Scientist: The target is polyhydroxyalkanoic acid system protein: MASPIIISVPHELGRAEARRRIEAGFAKIINPLPGSSGARSERWDGDRLIFSVAALGQTVSGVIDVLDAAVVMEIELPGVLRVIAGGLKERLQKVGQLLLTRK

The starting nanobody, numbered sequentially, is: DVQLVESGGGLVQPGGSLRLSCVASGFDVRYFAMGWVRQAPGKGLEWVSDISYDGNTRYADSVKGRFAISRDNAKNTLYLQMNRLKPEDTAVYYCARHSPLRDREFGGRYFIAGQGTQVTVSS

A model of the two together, with the target as the first chain:
Amino acid sequence: MASPIIISVPHELGRAEARRRIEAGFAKIINPLPGSSGARSERWDGDRLIFSVAALGQTVSGVIDVLDAAVVMEIELPGVLRVIAGGLKERLQKVGQLLLTRK
Amino acid sequence: DVQLVESGGGLVQPGGSLRLSCVASGFDVRYFAMGWVRQAPGKGLEWVSDISYDGNTRYADSVKGRFAISRDNAKNTLYLQMNRLKPEDTAVYYCARHSPLRDREFGGRYFIAGQGTQVTVSS
């Protein structure tokens, strides 16, 4: 079973504000995904955003959990996309940090 | 890269105790529901216990009152204290992380990445 990409971004915003920023910034979060330009779906289940995007003929699945003190993202890439997605974890971490920084 | 490394199994007489450990790497256990599943010889996977990220615990009826799940977030480690062991507890025990992206692999939405640890309860 392939290992997922897991990202944790601590924050001091509180759950409600972090939720609002994740919802508003979702397009920026998924932009680093390789080949993502096509159909996508997303839905909220409480404070959990469950999503999928089409990328290079494959489906990339992910979840973002908004917690009181952190936002956690888990992404599963099909094997072919994982090979070409170098640096993806770092890029997603950076986007999350930028979205969740107090301003 | 996510890893789960189970340890602490062994051979024990009925009525004995064991403490299982699971060291995680590649993620922080504090942000996930974590759990234990087991596989008895010739059987499918059976859910044993889990602990939510906010500390709530649940147990299968077959182990309630005998097993206690806990974790140490500073050591990134999950534990299962097993008391009053019975021959029916003989199994390979696996540490598991809850993942909403995983389903149908066994009994729920758990990611298992370790080799497990063998527990044998025999006279």
């Amino acid at each position: 079973m392939a290992s997922p990409i897991i990202i944790s971004v601590p924050h001091e915003l509180g759950r409600a504000e972090a939720r609002r920023r994740i919802e508003a910034g979702f397009a920026k979060i998924i932009n680093p995904l390789p080949g993502s330009s096509g159909a996508r779906s997303e839905r909220w289940d409480g404070d959990r955003l469950i999503f999928s995007v089409a990328a290079l003929g494959q489906t990339v699945s992910g979840v973002i959990d908004v917690l009181d003190a952190a936002v956690v993202m888990e992404i599963e890439l099909p094997g072919v996309l994982r090979v070409i997605a170098g640096g993806l974890k770092e890029r997603l971490q950076k986007v999350g940090q930028l979205l969740l920084t107090r301003k | 890269d996510v890893q789960l490394v189970e340890s602490g199994g062994g051979l024990v007489q009925p009525g004995g105790s064991l403490r299982l450990s699971c060291v995680a790497s590649g993620f922080d256990v504090r942000y996930f529901a974590m759990g234990w599943v087991r596989q008895a010889p010739g059987k499918g996977l059976e859910w044993v216990s889990d602990i939510s990220y906010d500390g709530n615990t649940r147990y299968a009826d077959s182990v309630k009152g005998r097993f206690a799940i806990s974790r140490d977030n500073a050591k990134n480690t999950l534990y299962l204290q097993m008391n009053r062991l019975k021959p029916e507890d003989t199994a390979v025990y696996y540490c598991a992380r809850h993942s909403p992206l995983r389903d149908r692999e066994f009994g729920g939405r758990y990611f298992i990445a370790g080799q497990g640890t063998q527990v044998t309860v025999s006279s």

Colleague: All structures and changes in binding here are predictions, not measurements.

Scientist: Binder P100 rests against target R48 and V63. Does the P100R mutant gain or lose affinity?

Colleague: It loses predicted affinity. No reliable bound arrangement emerges, so the cause is unclear.

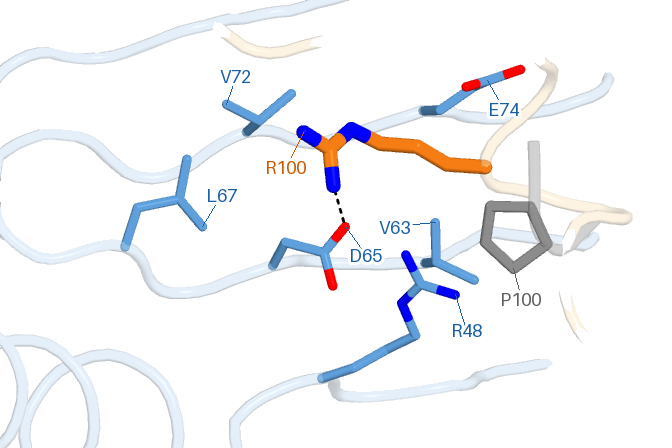
P100R, with the old side chain gray, the new one orange, and target residues including R48, V63 and D65 blue. Here and below, any dashes link polar atoms that lie close in one sampled model; a bond that most other predictions lack is treated as absent in the text.

Scientist: Binder Y53 hydrogen-bonds to target R15 and touches target L67. What does Y53M do to binding?

Colleague: It strengthens predicted binding, and this mutant becomes the parent. Methionine keeps the L67 contact without the R15 bond, and binder V2 loses its backbone bond to target S3. A flexible, nonpolar side chain may suit the leucine better.

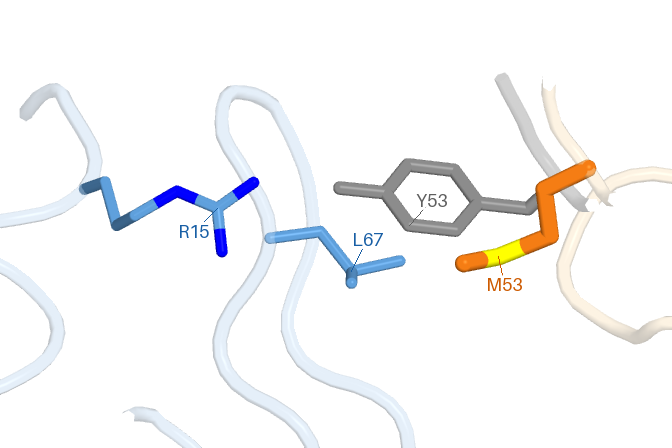
Y53M beside target R15 and L67.

Scientist: Binder S99 hydrogen-bonds to target E74, while P100 meets target R48 and V63. Is S99T with P100R an improvement?

Colleague: No, it's computed to be on par, so the parent stays. T99 keeps the bond. R100 forms a salt bridge with target D65, touches target V63 and V72, and makes a backbone bond to E74. Its closeness to the positive R48, and binder L101's lost contact with target S61, may offset those gains.

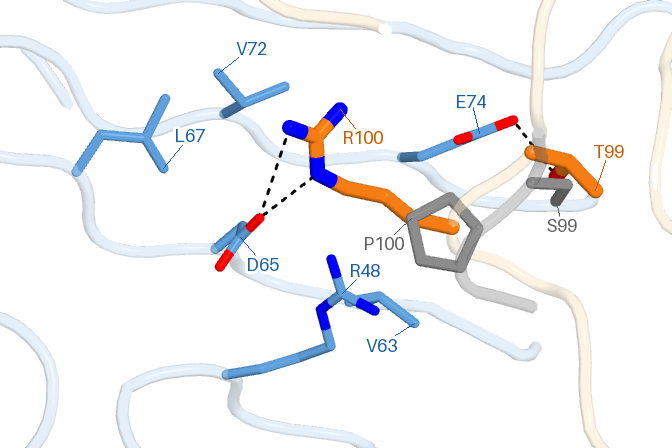
S99T and P100R near target R48, V63, D65 and E74.

Scientist: Binder R102 forms a salt bridge with target E76. Briefly, how does R102N change binding?

Colleague: It sharply erodes predicted binding. The mutant has no dependable placement, so I can't tell whether the missing bridge or asparagine itself is responsible.

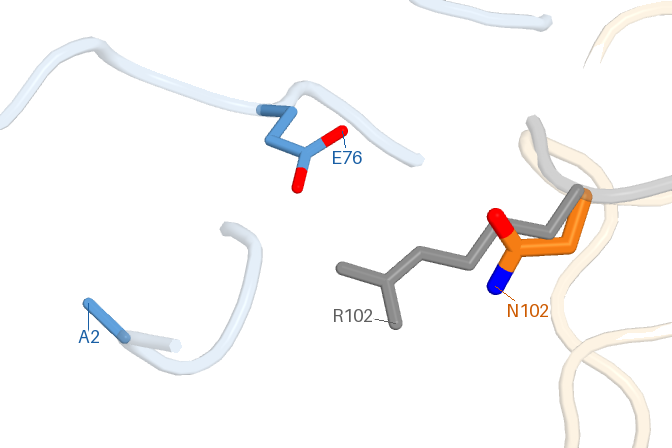
R102N near target A2 and E76.

Scientist: Back to binder S99 and its bond to target E74. Is S99T alone a stronger binder?

Colleague: No, it's predicted to be far weaker, with no convincing fit. The extra methyl might crowd the site, but threonine is tolerated alongside P100R, so its effect seems to depend on its neighbours.

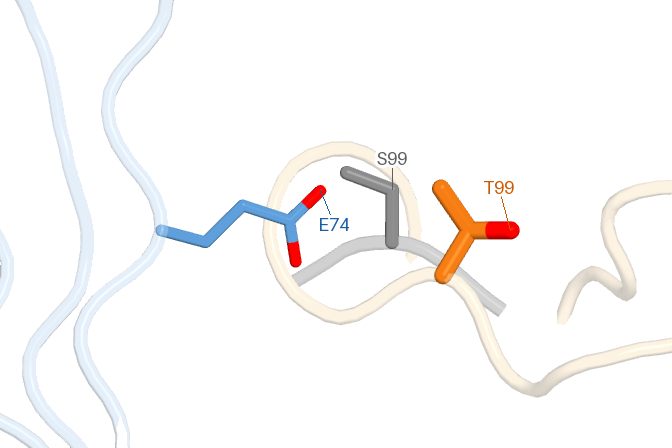
S99T beside target E74.

Scientist: Now pair P100R, at the contact with target R48 and V63, with R109K, where the binder has no lasting contact. Does binding drop?

Colleague: No, it holds steady in the model, and the parent stays. R100 again bridges to target D65 and bonds to target E74, perhaps offset by repulsion from R48. Binder F111 gains target S3, while L101 loses target S61. K109 stays out of the interface, so contacts don't explain why this pair is tolerated when the earlier P100R is not.

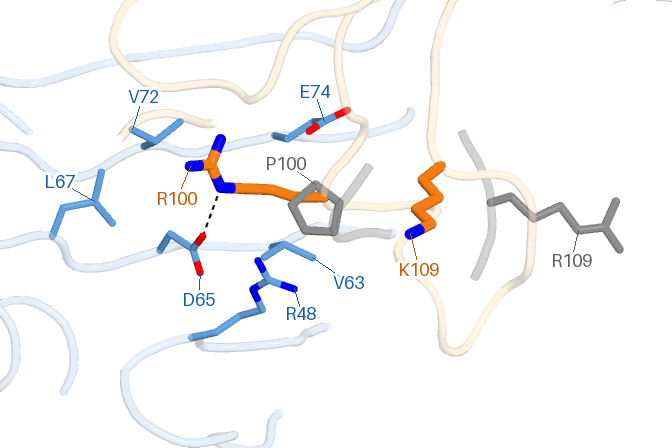
P100R and R109K, with target R48, V63, D65 and E74.

Scientist: Binder R30 has no stable target partner, and M53 touches target L67. Does R30S with M53Y gain or lose affinity?

Colleague: It loses much of its predicted affinity, and its position on the target is uncertain. Restoring tyrosine undoes an earlier gain, though the size of the loss suggests R30S also contributes.

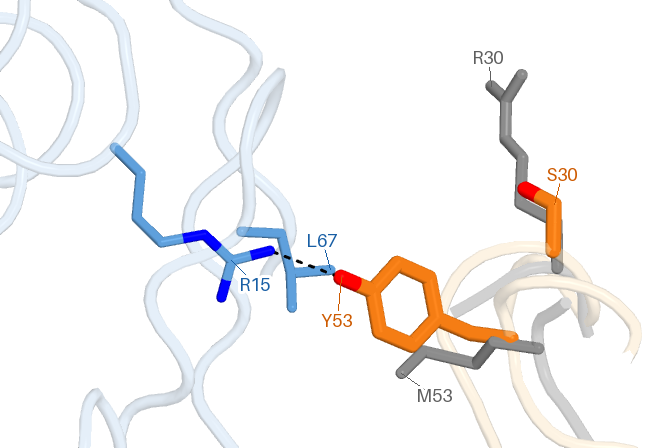
R30S and M53Y, with target R15 and L67.

Scientist: Binder L101 lies against target S61, G62, E74 and E76, while binder E105 has no regular contact. What does L101K with E105Y do?

Colleague: It greatly weakens modelled binding, leaving no trustworthy complex. Lysine may fit the leucine's site poorly, but the two replacements can't be separated here.

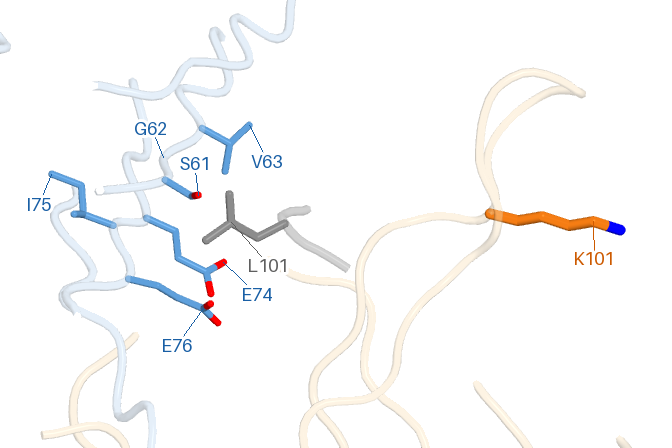
L101K overlaid on the parent's pose, near target S61, G62, E74 and E76.

Scientist: That leucine's site includes two target glutamates. Is L101R alone an improvement?

Colleague: No, it's predicted to be a large step backward, without a settled pose. Snug packing against these strands probably matters more than complementary charge.

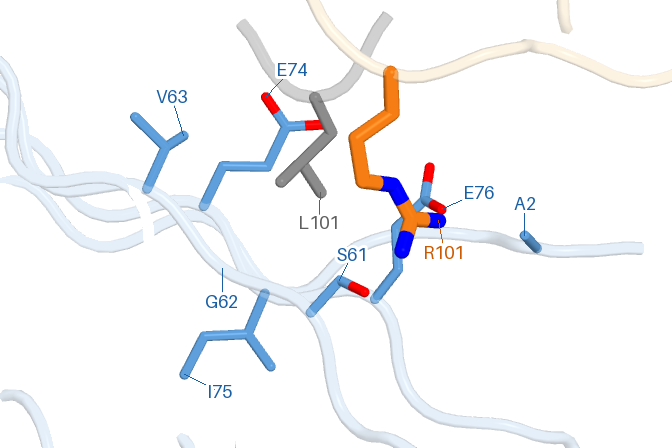
L101R overlaid on the parent's pose, near target S61, G62, E74 and E76.

Scientist: How does R30E change binding, given that binder R30 has no steady hold on the target?

Colleague: It severely erodes computed binding, and no clear docking emerges. Charge reversal might disturb the loop or the overall electrostatics, but direct contacts offer no explanation.

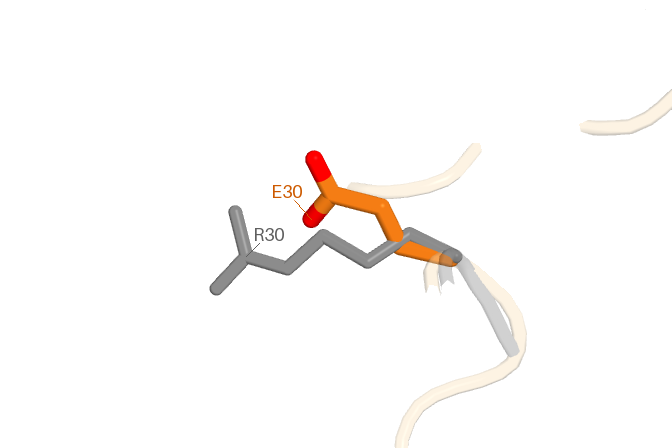
R30E overlaid on the parent's pose, with no target residue close enough to draw.

Scientist: Is L101N, at the contact with target S61, G62, E74 and E76, a stronger binder?

Colleague: No, it's expected to be far weaker, and it can't be placed reliably. Asparagine is near leucine in size but polar, which suggests the site needs a nonpolar surface.

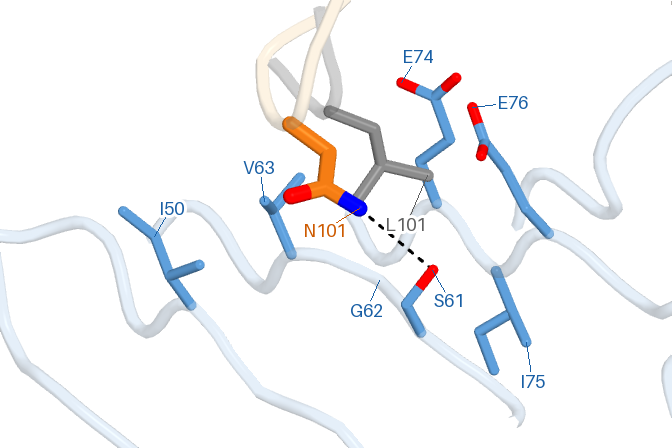
L101N among target S61, G62, E74 and E76.

Scientist: Judge R102A, which replaces the binder arginine paired with target E76. Does binding drop?

Colleague: No, predicted binding climbs, making this the parent. Alanine has no persistent target contact, so the salt bridge is dispensable. It may favor a loop shape that asparagine does not.

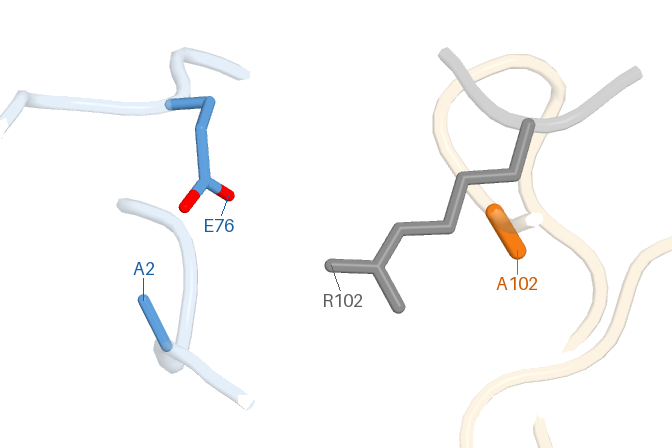
R102A near target A2 and E76.

Scientist: Binder F111 only grazes target E74. Does F111A gain or lose affinity?

Colleague: It gains predicted affinity and is carried forward. A111 makes no lasting contact; removing a bulky ring may let the loop settle better.

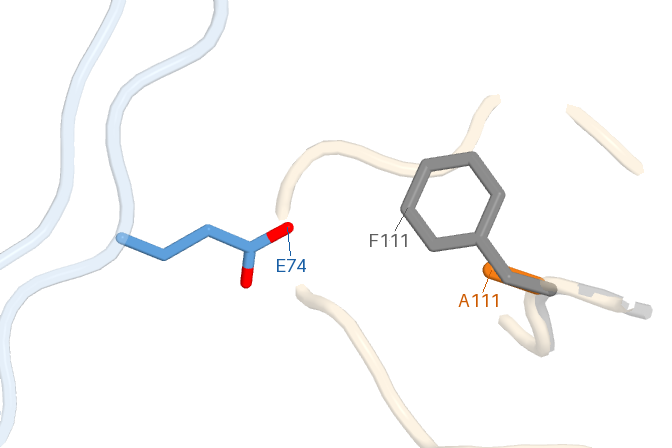
F111A near target E74.

Scientist: Binder F27 leans on target I6. What does F27Y do to binding?

Colleague: Nothing notable; predicted binding holds steady, and the parent keeps phenylalanine. Tyrosine also meets I6, so the shared ring is probably what counts. Elsewhere, binder M53 loses its contact with target L67.

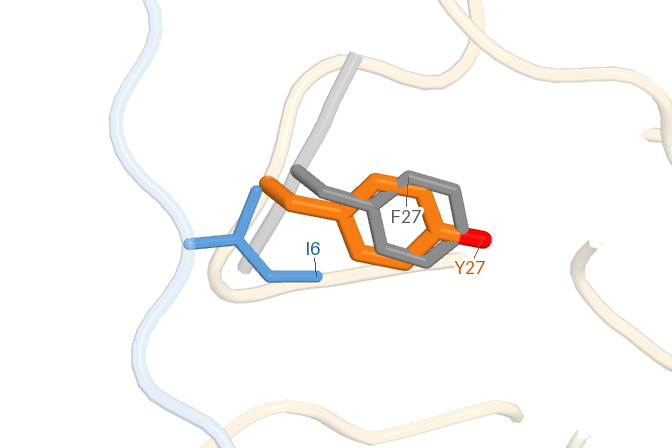
F27Y beside target I6.

Scientist: Binder F32 covers target I6 and V72. Is F32G an improvement?

Colleague: No, it's a step backward in the model. Glycine has no side chain to cover that hydrophobic patch, which likely explains the loss. Binder L101 picks up target I75, and binder I112 replaces V2 against target P4, apparently without compensating.

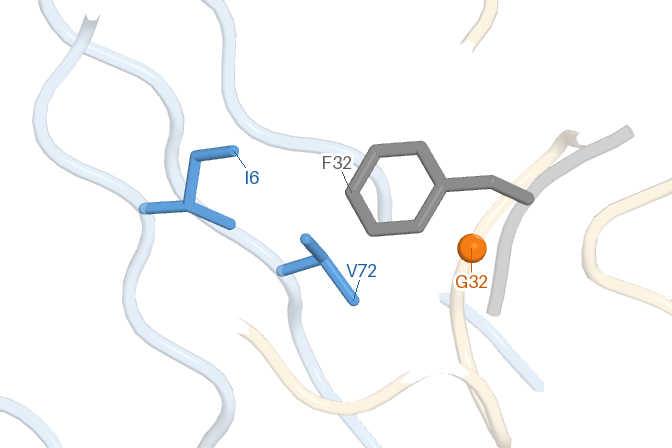
F32G beside target I6 and V72.

Scientist: Binder P100 sits against target R48 and V63, while binder D103 has no consistent partner. How does P100W with D103R change binding?

Colleague: It boosts predicted binding, and both replacements join the parent. W100 meets the same two residues, R103 makes no steady contact, and binder M53 eases away from target L67. The broad ring may pack better, or the charge change may help indirectly, but neither is tested alone.

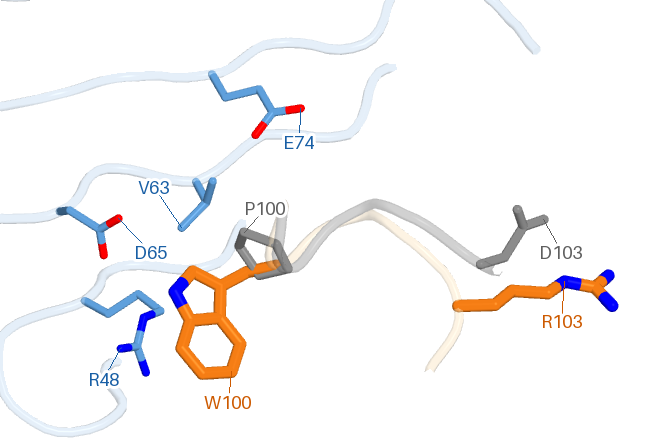
P100W and D103R, with target R48, V63, D65 and E74.

Scientist: Binder L101 still contacts target S61, G62, E74 and E76. Is L101T a stronger binder?

Colleague: No, it's computed to be far weaker. Threonine hydrogen-bonds to both glutamates, yet those bonds seem a poor exchange for leucine's nonpolar packing.

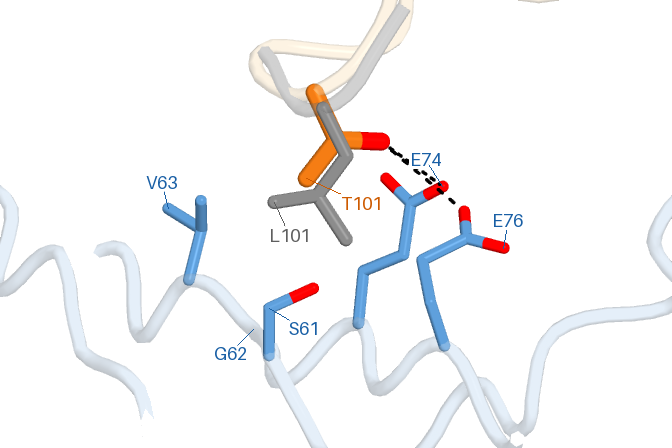
L101T among target S61, G62, E74 and E76.

Scientist: Binder M53 now just brushes target L67. Does binding drop with M53Y?

Colleague: Yes, predicted binding drops. Tyrosine only skims target R15. Methionine is again preferred, though such faint contacts hardly explain why.

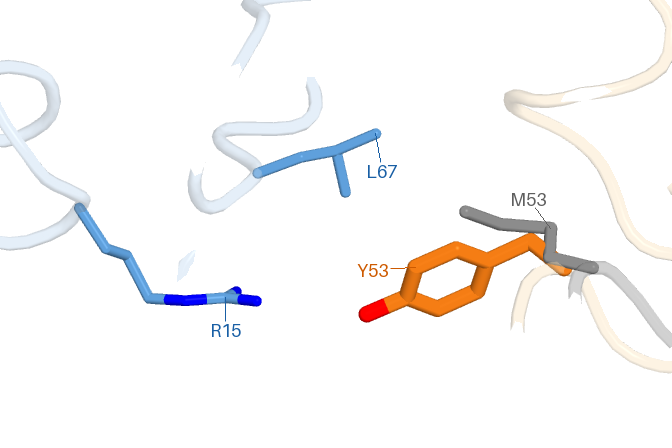
M53Y beside target R15 and L67.

Scientist: Binder S99 still bonds to target E74. Does S99Y gain or lose affinity?

Colleague: It loses a great deal of predicted affinity, with no credible bound arrangement. The ring is probably too large for the space where serine makes its bond.

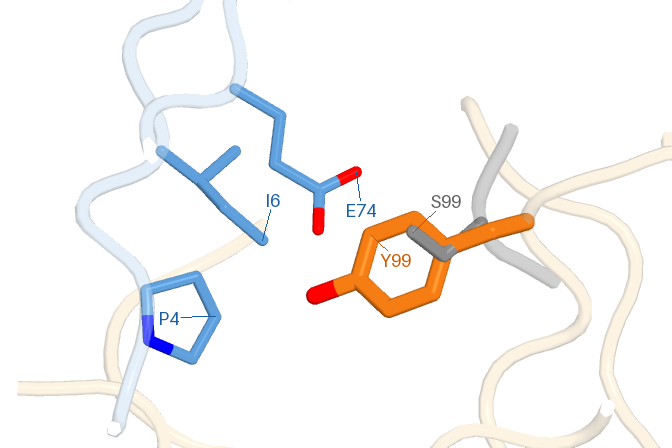
S99Y overlaid on the parent's pose, near target P4, I6 and E74.

Scientist: Which design is best overall?

Colleague: The one carrying Y53M, P100W, R102A, D103R and F111A. It has a confidently modelled interface and is predicted to bind far better than the start: DVQLVESGGGLVQPGGSLRLSCVASGFDVRYFAMGWVRQAPGKGLEWVSDISMDGNTRYADSVKGRFAISRDNAKNTLYLQMNRLKPEDTAVYYCARHSWLARREFGGRYAIAGQGTQVTVSS

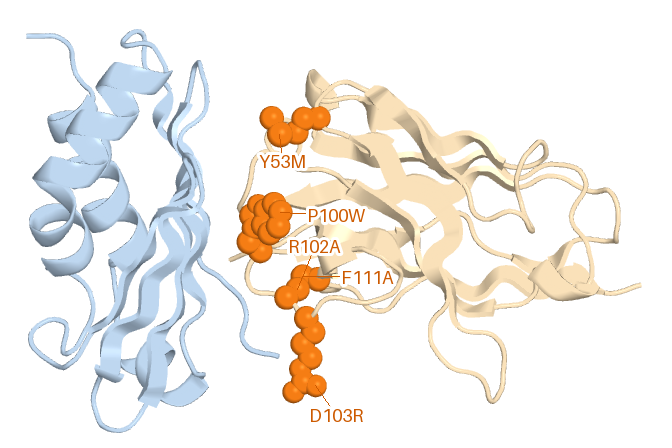
The final complex, with the target pale blue, the binder pale orange and the changed side chains as orange spheres.

Scientist: What does this target want from a binder?

Colleague: The predictions favor nonpolar cover across its strands. Binder F27 and F32 put rings on target I6, with F32 also reaching V72. Binder Y31 spans target S8, L67, A70 and V72, and binder V2 meets target P4 and I6. Leucine at binder 101 beats every polar or charged replacement tried, despite the nearby glutamates.

Target E74 takes a hydrogen bond from the small binder S99 and a salt bridge from binder R97. Binder D1 pairs with target R82, and binder G26 makes a backbone bond to target K89, though of these four binder positions only 99 is probed.

The predictions also favor methionine at binder 53, alanine at 102 and 111, and tryptophan at 100 together with arginine at 103. They argue against enlarging S99 on its own, stripping the ring from F32, putting asparagine at 102, or reversing the charge of R30, even though it has no steady target contact.